A tyrosine sits on a helix of today's target, in a patch otherwise rich in glutamates and glutamines, and our antibody rests one of its loops against that ring. The target is a YCII-related domain-containing protein from Bacteroidota, possibly just one domain of it, and the binder is an antibody Fv.

Here is the target: MFIIELTYKVSLTEVDPFMAEHMAFLEKNYALGNFLASGRKVPRDGGLIFCQADSKAHIEALMQEDPFVYQDLADVRVIEFVASRAEAGLQGLLASS

And here is the starting antibody: VH: EVQLVESGGGLVQPGGSLRLSCAASEFTVSDNAMSWVRQAPGKGLEWVSVIFVSGSTHYADSVKGRFTISRDSSKNTLYLQMNSLRAEDTAVYYCARKGVNSGFDYWGQGTLVTVSS VL: DIQMTQPPSPLFASVGDRVTITCRASQSIRKNLAWYQQKPGKAPKLLIYKASNLQSGVPSRFSGSGSETEFTLTISSLQPDDFATYYCQQLSDLTMTFGQGTKVEIK

The predicted pose of the binder on its target:
């Protein structure tokens, strides 16, 4: 399991023109089964994406397609974790499942 | 060491087809953005196509609809299918890896495609 | 499409000169620019990425600067090995276009 953290390094007025393309990138990766959940941070200085992938390196390369990344609008941090506990509806995310 | 080796170039008549191959070693093609770049004799570099980790593809307008980039993870190989070839497609074709947060950090030595009657 | 312009070419210089190569983008690409060196019969070599970051193994006499639409590659003291063609490339959109190239020739 991985969490992708995006942290804006520009103002929201510079991010907003790329929002539609960013949402299309998210939609494609939800359809492919890569992304599980995503949302904006509070305060809104970026976003988080929960995802499944074979490796951290694969995720880092995948993020090069996101306009927030290739337009240099945000920094990317990838956190790998082992899902060891989950709520009943989310048991399929556990490492041993 | 990282290596990229292109093959499949040659002489072809206008309207013909060729498939170029790029065999990679020491890294996984499907885990990286991969690109084709061409250079006509005595001319500059021209970006041709990219395939991203997601499988998304993009093309230069000059080749769109005629060229198809693809990959085969079992052979760790990048491909460029070139159809409806024209004289202006004559060039050395390089495959390259796009580095994460970087430019094209590894290049092959190229394969020559000549389109001539 | 984002157009990349590299005027003028060729550029004539002598060993020891400070050489400056410019690149202009048709719209802002922020810092999403790479510089390459190419010698005849050889594949291009990455010199600079993200406008100013030196690629591993590239001599420190090479440096890059600029942002938005105006970019510069600088060779602080030209060496015999530096007579080559230099290309800029934008990586700000998914079509990754190159400049026309600037050939550095012996004066």
């Amino acid at each position: 399991m991985f969490i992708i953290e995006l942290t804006y390094k520009v103002s929201l007025t510079e991010v907003d023109p790329f929002m539609a393309e960013h949402m299309a990138f998210l939609e494609k990766n939800y359809a492919l089964g890569n992304f599980l959940a995503s949302g904006r941070k509070v305060p809104r200085d970026g976003g988080l994406i929960f995802c499944q992938a074979d490796s951290k390196a694969h995720i880092e390369a995948l993020m090069q397609e996101d306009p927030f990344v290739y337009q240099d609008l945000a920094d990317v941090r990838v956190i790998e974790f082992v899902a060891s506990r989950a709520e009943a509806g989310l048991q399929g995310l556990l490492a041993s499942s | 060491e990282v290596q990229l080796v292109e093959s499949g170039g040659g002489l072809v008549q206008p309207g013909g087809s060729l498939r170029l191959s790029c065999a990679a070693s020491e890294f996984t093609v499907s885990d990286n953005a991969m690109s084709w770049v061409r250079q006509a004799p005595g001319k500059g570099l021209e970006w041709v196509s990219v395939i991203f980790v997601s499988g998304s593809t993009h093309y230069a307008d000059s080749v769109k609809g005629r060229f198809t980039i693809s990959r085969d993870s079992s052979k760790n190989t990048l491909y460029l299918q070139m159809n409806s070839l024209r004289a202006e497609d004559t060039a050395v074709y390089y495959c390259a890896r796009k580095g994460v947060n970087s430019g094209f950090d590894y290049w092959g030595q190229g394969t020559l495609v000549t389109v001539s009657s | 499409d984002i157009q990349m312009t590299q005027p003028p070419s060729p550029l004539f210089a002598s060993v020891g000169d400070r050489v400056t190569i410019t690149c202009r983008a048709s719209q802002s690409i922020r810092k999403n620019l790479a510089w390459y060196q190419q010698k005849p019969g050889k594949a291009p070599k990455l010199l600079i990425y993200k406008a100013s970051n030196l690629q591993s193994g590239v001599p420190s006499r090479f440096s890059g600067s600029g942002s938005e639409t105006e970019f510069t590659l600088t060779i602080s003291s030209l060496q015999p090995d530096d007579f080559a063609t230099y290309y800029c490339q934008q990586l700000s959109d998914l079509t990754m276009t190159f400049g026309q190239g600037t050939k550095v020739e012996i004066k």

All the structures and effects we discuss come from a model that predicts and scores the interface, and none has been confirmed by experiment. Residues are numbered sequentially along each chain, without an antibody numbering scheme. I label the antibody's residues heavy-chain or light-chain, and the others belong to the target.

That tyrosine is Y70. At the start, light-chain L94 packs against it and light-chain N32 hydrogen bonds to its backbone, while light-chain S92 engages Q71 and light-chain R30 forms a salt bridge with E14. The heavy chain covers the helical stretch from H58 to E65 and also reaches K28. We compare each mutant with the baseline, meaning the best design so far.

We begin in CDR-L3 with light-chain S92->Y, which is predicted to weaken binding. The serine hydrogen bonds to Q71 through both its backbone and its side chain. With tyrosine there, the model cannot place the antibody with confidence, so we have no new contacts to read. A large ring may simply be too much for a spot that suits a small hydroxyl.

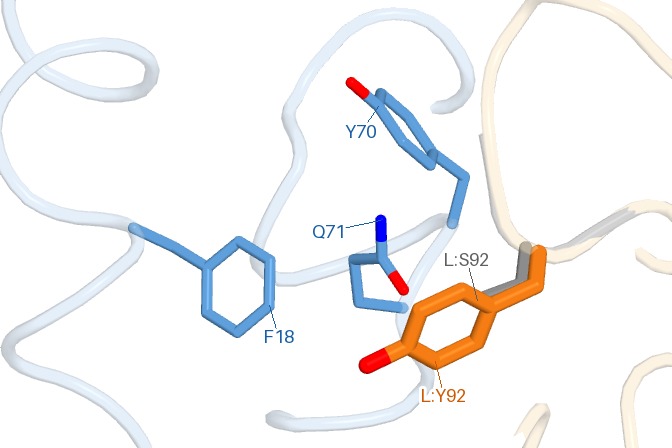
Light-chain S92->Y is shown near F18, Y70 and Q71, with the old side chain in gray, the new one in orange and the target's residues in blue. Dashes in these pictures mark polar contacts in a single prediction; the text counts only contacts that most of the models share.

In CDR-H3, heavy-chain V100->K is expected to reduce affinity sharply. The valine lies against E60, A61 and Q64, and the lysine mutant has no reliable pose. You might expect a positive charge to do well near E60, but the position seems to call for compact, nonpolar packing against the helix, which a long charged chain supplies poorly.

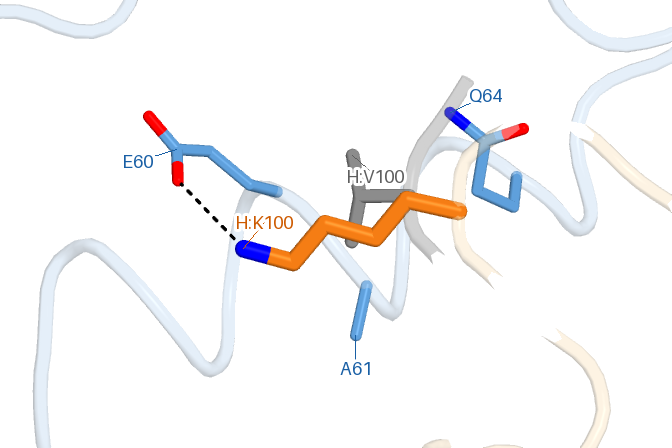
Heavy-chain V100->K is shown with target residues E60, A61 and Q64.

With light-chain L94->S, predicted affinity stays about level. The leucine's packing on Y70 disappears, and the serine finds no steady partner. Elsewhere, light-chain R30 gains packing on Q71, light-chain N32 a hydrogen bond to Q71, and light-chain K50 a hydrogen bond to the Y70 backbone, while heavy-chain K98 loses its bond to Q64. These shifts may offset the loss, or the leucine may contribute little. We keep the starting design.

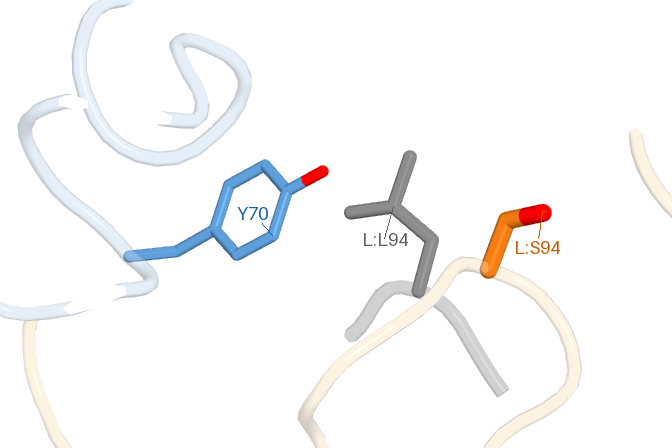
Light-chain L94->S is shown beside target Y70.

At the same position, light-chain L94->M is computed to be roughly neutral. Methionine packs on Y70 as leucine does, so one nonpolar side chain stands in for another and the baseline stays.

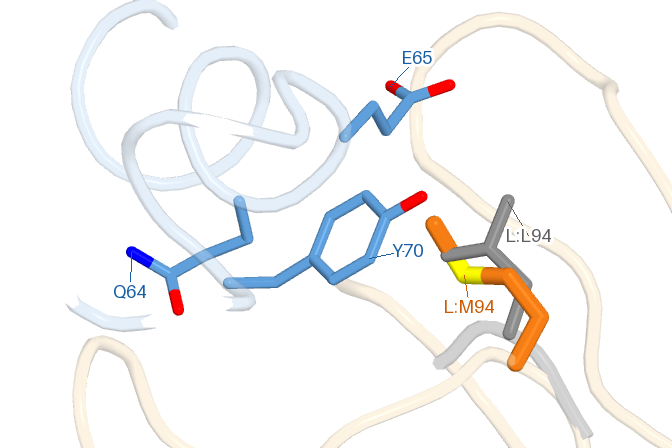
Light-chain L94->M is shown with target residues Q64, E65 and Y70.

Light-chain L94->K is expected to enhance affinity. The lysine preserves the packing on Y70 and adds a salt bridge with E21, although heavy-chain K98 again loses its bond to Q64. Lysine can do both jobs because it has a hydrocarbon stem and a charged tip. Since neither serine nor methionine helps, the charge is the likely source of the gain. This mutant becomes the baseline.

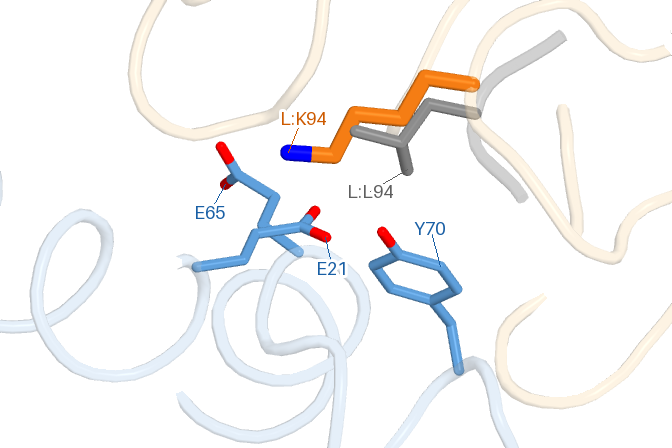
Light-chain L94->K is shown with target residues E21, E65 and Y70.

On that background, light-chain S92->R is inferior by the score. The arginine retains the backbone and side-chain hydrogen bonds to Q71 and even packs against it, but light-chain N32 loses its bond to the Y70 backbone. As with tyrosine, I suspect that extra bulk here is hard to accommodate. The serine stays.

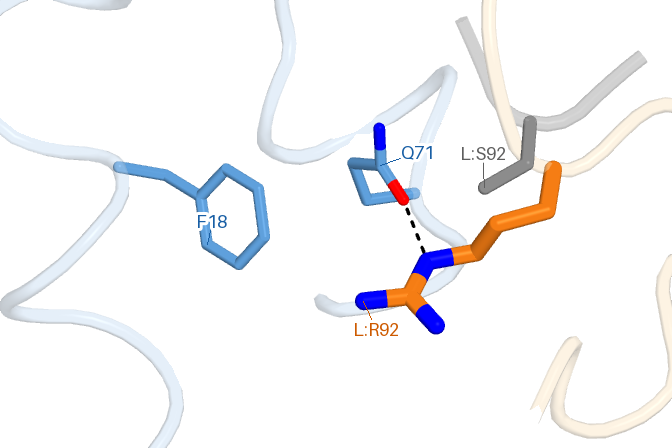
Light-chain S92->R is shown with target residues F18 and Q71.

Now to CDR-H2, where heavy-chain S54->F is computed to be highly unfavorable. In the current baseline, this serine hydrogen bonds to K28 and E65, and its backbone also bonds to E65. Phenylalanine removes the hydroxyl and brings a large ring, and the predicted pose becomes uncertain. This mutant cannot tell us which of those changes matters more.

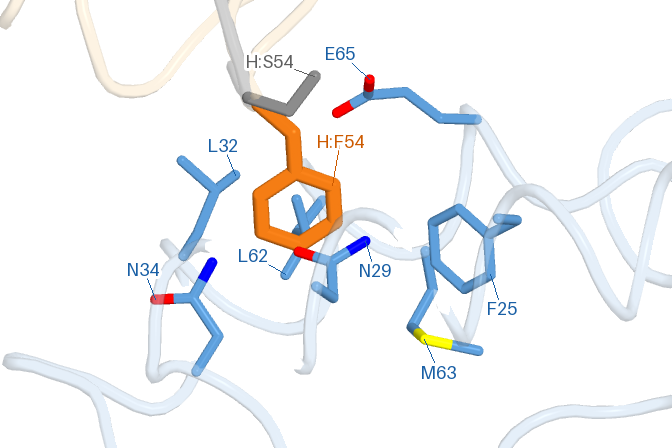
Heavy-chain S54->F is laid onto the earlier design's pose, near target residues including F25, L32, L62 and E65.

Predicted affinity falls steeply with heavy-chain S54->P, and the model settles on no dependable arrangement. Proline has neither a hydroxyl nor a backbone NH to offer E65, and its ring restricts the shape of the loop. Any of these could contribute.

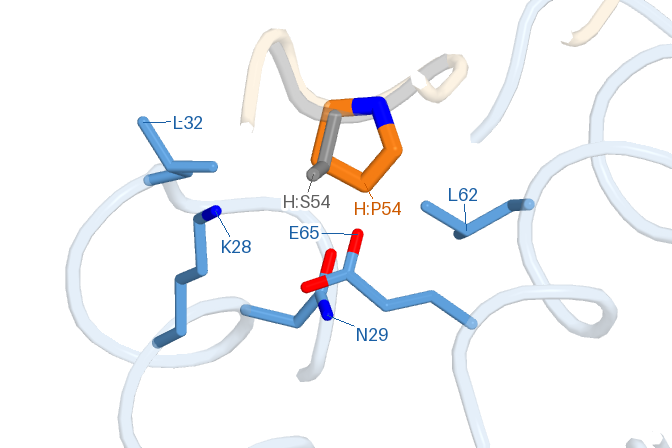
Heavy-chain S54->P is shown with target residues K28, N29, L32, L62 and E65.

Heavy-chain S54->A is predicted to weaken binding greatly, again leaving the pose in doubt. This is an informative comparison, because alanine is small and keeps an ordinary backbone. Essentially all it lacks is the hydroxyl, which suggests that the serine's side-chain hydrogen bonding matters in its own right. None of these replacements is kept.

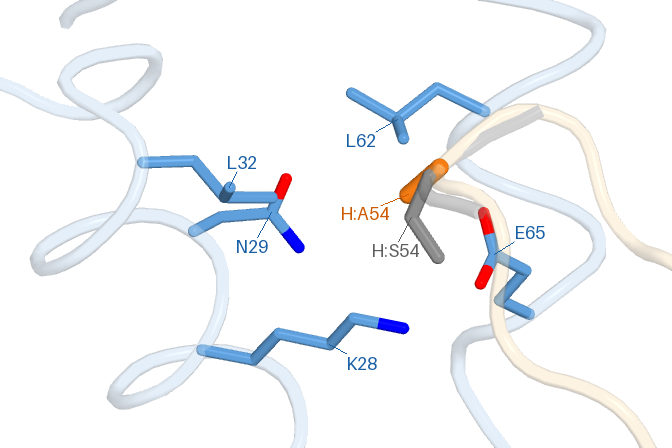
Heavy-chain S54->A is shown with target residues K28, N29, L32, L62 and E65.

In CDR-H1, heavy-chain A33->V is superior by the score. The alanine has no steady contact with the target, and the valine only brushes A61 and Q64. More happens around it: heavy-chain F52 gains packing on Q64, heavy-chain S56 bonds to E65, and heavy-chain K98 recovers its bond to Q64. Meanwhile, the heavy-chain S54 backbone bond to E65 and the light-chain N32 bond to Y70 drop out. The slightly larger side chain may work indirectly, by helping neighboring loops settle against the helix. We carry it forward with light-chain K94.

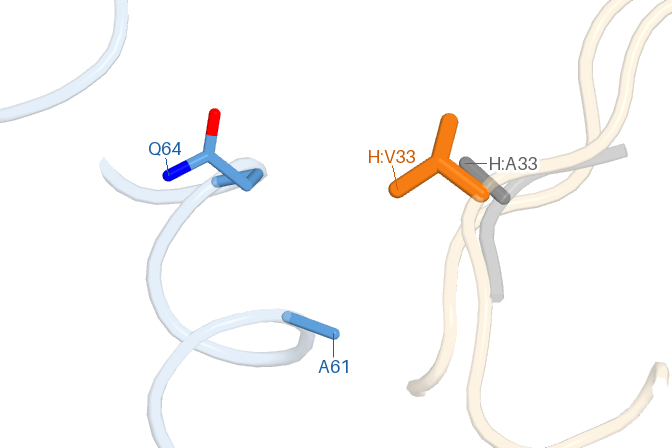
Heavy-chain A33->V is shown with target residues A61 and Q64.

Heavy-chain F52->V is expected to reduce affinity by a wide margin. The phenylalanine lies across Q64 and E65, and with valine we get no trustworthy pose. Polar side chains have carbon stems that a broad ring can cover, and valine is probably too short to do the same.

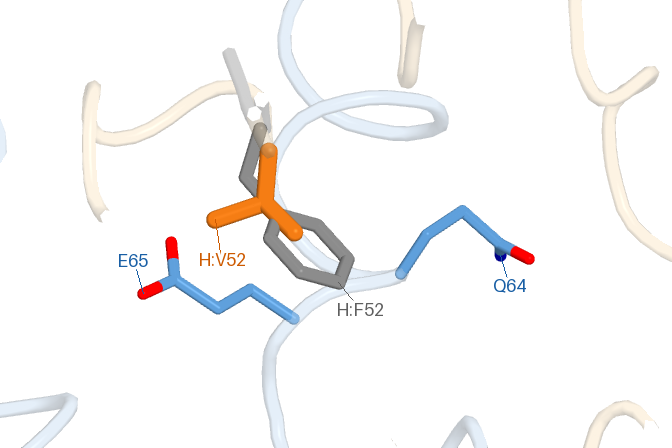
Heavy-chain F52->V is laid onto the earlier design's pose, beside target Q64 and E65.

Heavy-chain N101->D makes little difference to the score. Aspartate has nearly the shape of asparagine and preserves both the backbone and side-chain hydrogen bonds to Q64. Farther away, light-chain R30 loses a bond to the D72 backbone. The added charge appears to be tolerated without benefit, and the asparagine remains.

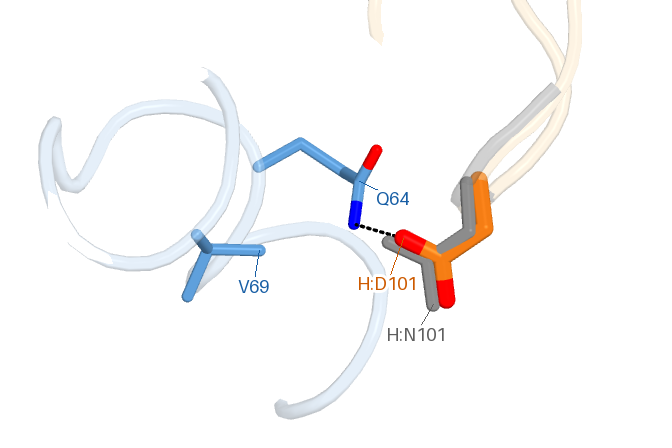
Heavy-chain N101->D is shown with target residues Q64 and V69.

For heavy-chain S56->R, predicted affinity falls a long way. The serine hydrogen bonds to both K28 and E65. Arginine packs on E65 and forms a salt bridge with it, but gives up the bond to K28 and puts a positive charge near that lysine. Light-chain R30 also loses its bond to the D72 backbone. A small neutral hydroxyl can serve both oppositely charged partners, and the new salt bridge apparently cannot make up for losing that arrangement.

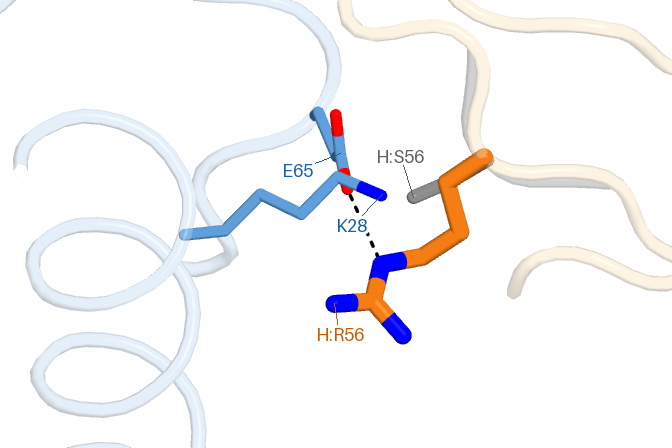
Heavy-chain S56->R is shown with target residues K28 and E65.

Over in CDR-L1, light-chain N32->I is computed to be favorable. By now the asparagine only grazes Y70, Q71 and D72, whereas isoleucine packs against Q71. Light-chain K50 gains packing on D72, heavy-chain D31 on H58, and heavy-chain V33 on Q64. In exchange, heavy-chain F52 loses packing on Q64, heavy-chain V100 loses it on A61, and heavy-chain N101 loses its backbone bond to Q64. A plausible reading is that an underused polar group gives way to useful nonpolar contact, though the wider rearrangement may also count. The substitution joins the baseline.

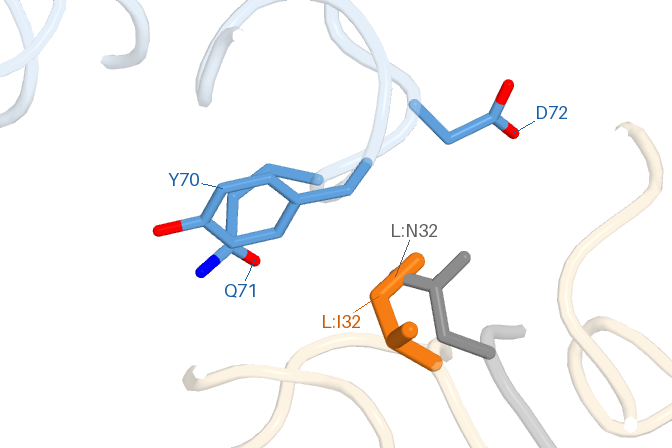
Light-chain N32->I is shown with target residues Y70, Q71 and D72.

Light-chain D93->E leaves predicted binding essentially unchanged. The aspartate makes only glancing contact with Y70, the glutamate makes no lasting contact, and heavy-chain D31 loses its packing on H58. Lengthening an acidic side chain at this peripheral spot seems to matter little, so we keep the aspartate.

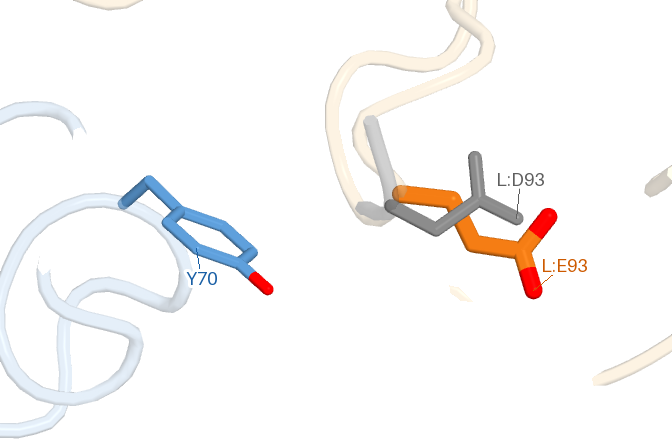
Light-chain D93->E is shown beside target Y70.

Returning to CDR-H2, heavy-chain S54->N is markedly inferior by the score. The serine's partner in this baseline is E65. Asparagine keeps a hydrogen bond to it and adds packing on K28 and L62, while heavy-chain F52 regains packing on Q64. Those contacts do not explain the drop. Taken with phenylalanine, proline and alanine, the result suggests that this position needs serine's particular combination of small size and hydrogen-bond geometry.

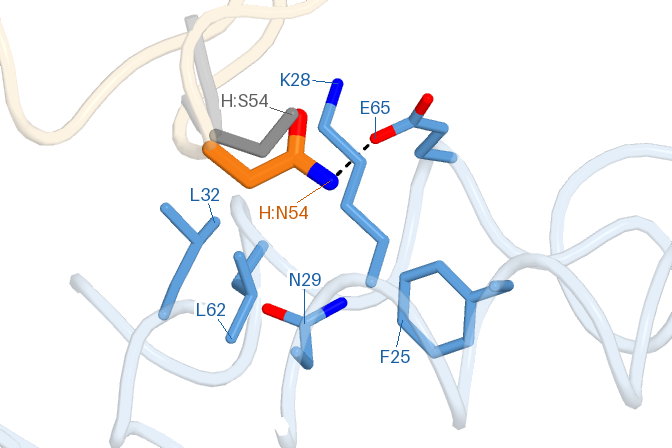
Heavy-chain S54->N is shown among target residues including K28, L32, L62 and E65.

Tested on the baseline that now includes light-chain I32, heavy-chain S56->R is predicted to weaken binding severely. Arginine again trades the serine's hydrogen bonds to K28 and E65 for packing and a salt bridge with E65 alone. Light-chain R30 gains packing on L73, but light-chain K50 loses packing on D72, and light-chain K94 loses a salt bridge that it makes with E65 in this baseline. The arginine may be competing for that glutamate here, but what both backgrounds share is the added bulk and charge and the lost bond to K28.

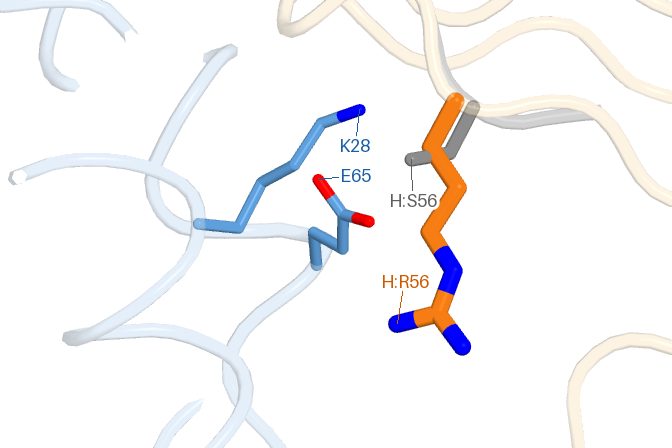
Heavy-chain S56->R is shown in this background with target residues K28 and E65.

Light-chain S92->H is computed to be unfavorable. Histidine maintains the backbone and side-chain hydrogen bonds to Q71 and adds packing against it, so the contacts offer no obvious cause. Tyrosine, arginine and histidine are all much larger than serine, which makes size the simplest inference. The baseline is unchanged.

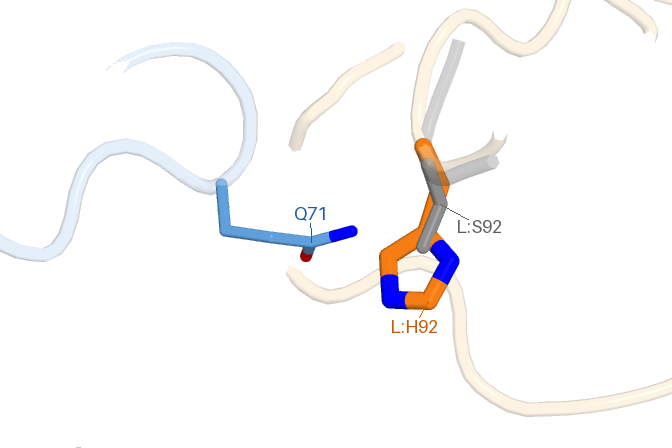
Light-chain S92->H is shown beside target Q71.

Our best design therefore combines light-chain L94->K, heavy-chain A33->V and light-chain N32->I. It is far superior to the start by the score, and its interface is predicted with confidence.

Here is its sequence: VH: EVQLVESGGGLVQPGGSLRLSCAASEFTVSDNVMSWVRQAPGKGLEWVSVIFVSGSTHYADSVKGRFTISRDSSKNTLYLQMNSLRAEDTAVYYCARKGVNSGFDYWGQGTLVTVSS VL: DIQMTQPPSPLFASVGDRVTITCRASQSIRKILAWYQQKPGKAPKLLIYKASNLQSGVPSRFSGSGSETEFTLTISSLQPDDFATYYCQQLSDKTMTFGQGTKVEIK

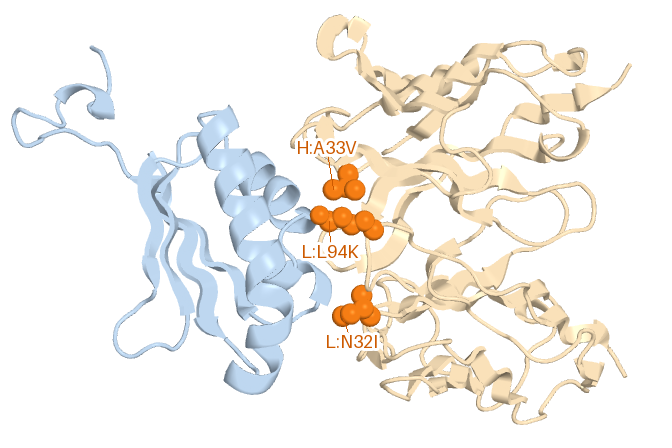
The whole final complex is shown with the target in pale blue, the antibody in pale orange and the side chains that differ from the start as orange spheres.

So what does this target want from a binder? Around E65, the predictions favor small hydroxyls and an aromatic ring: serine at heavy-chain 54, serine at heavy-chain 56 where it also reaches K28, and phenylalanine at heavy-chain 52. Against Q64, they favor compact nonpolar side chains, with valine at heavy-chain 33 and 100. Heavy-chain D31, V53 and K98 complete the modelled contacts along this helix, though we have no substitutions to tell us their worth.

On the light-chain side, the predictions favor isoleucine at 32 to pack on Q71 and a small serine at 92 to hydrogen bond with it. At light-chain 94 they favor lysine, which lies against Y70 and reaches both E21 and E65. Light-chain R30 and K50, also untested, add salt bridges with E14 and D72, although the latter sits close to the like charge of K9.

The predictions argue against replacing heavy-chain S54, shrinking heavy-chain F52 or putting bulk at light-chain 92. They also argue against adding positive charge merely because a glutamate is near, as heavy-chain positions 56 and 100 show. On this acidic surface, a new charge is favored where it reaches a partner while preserving the contacts already there.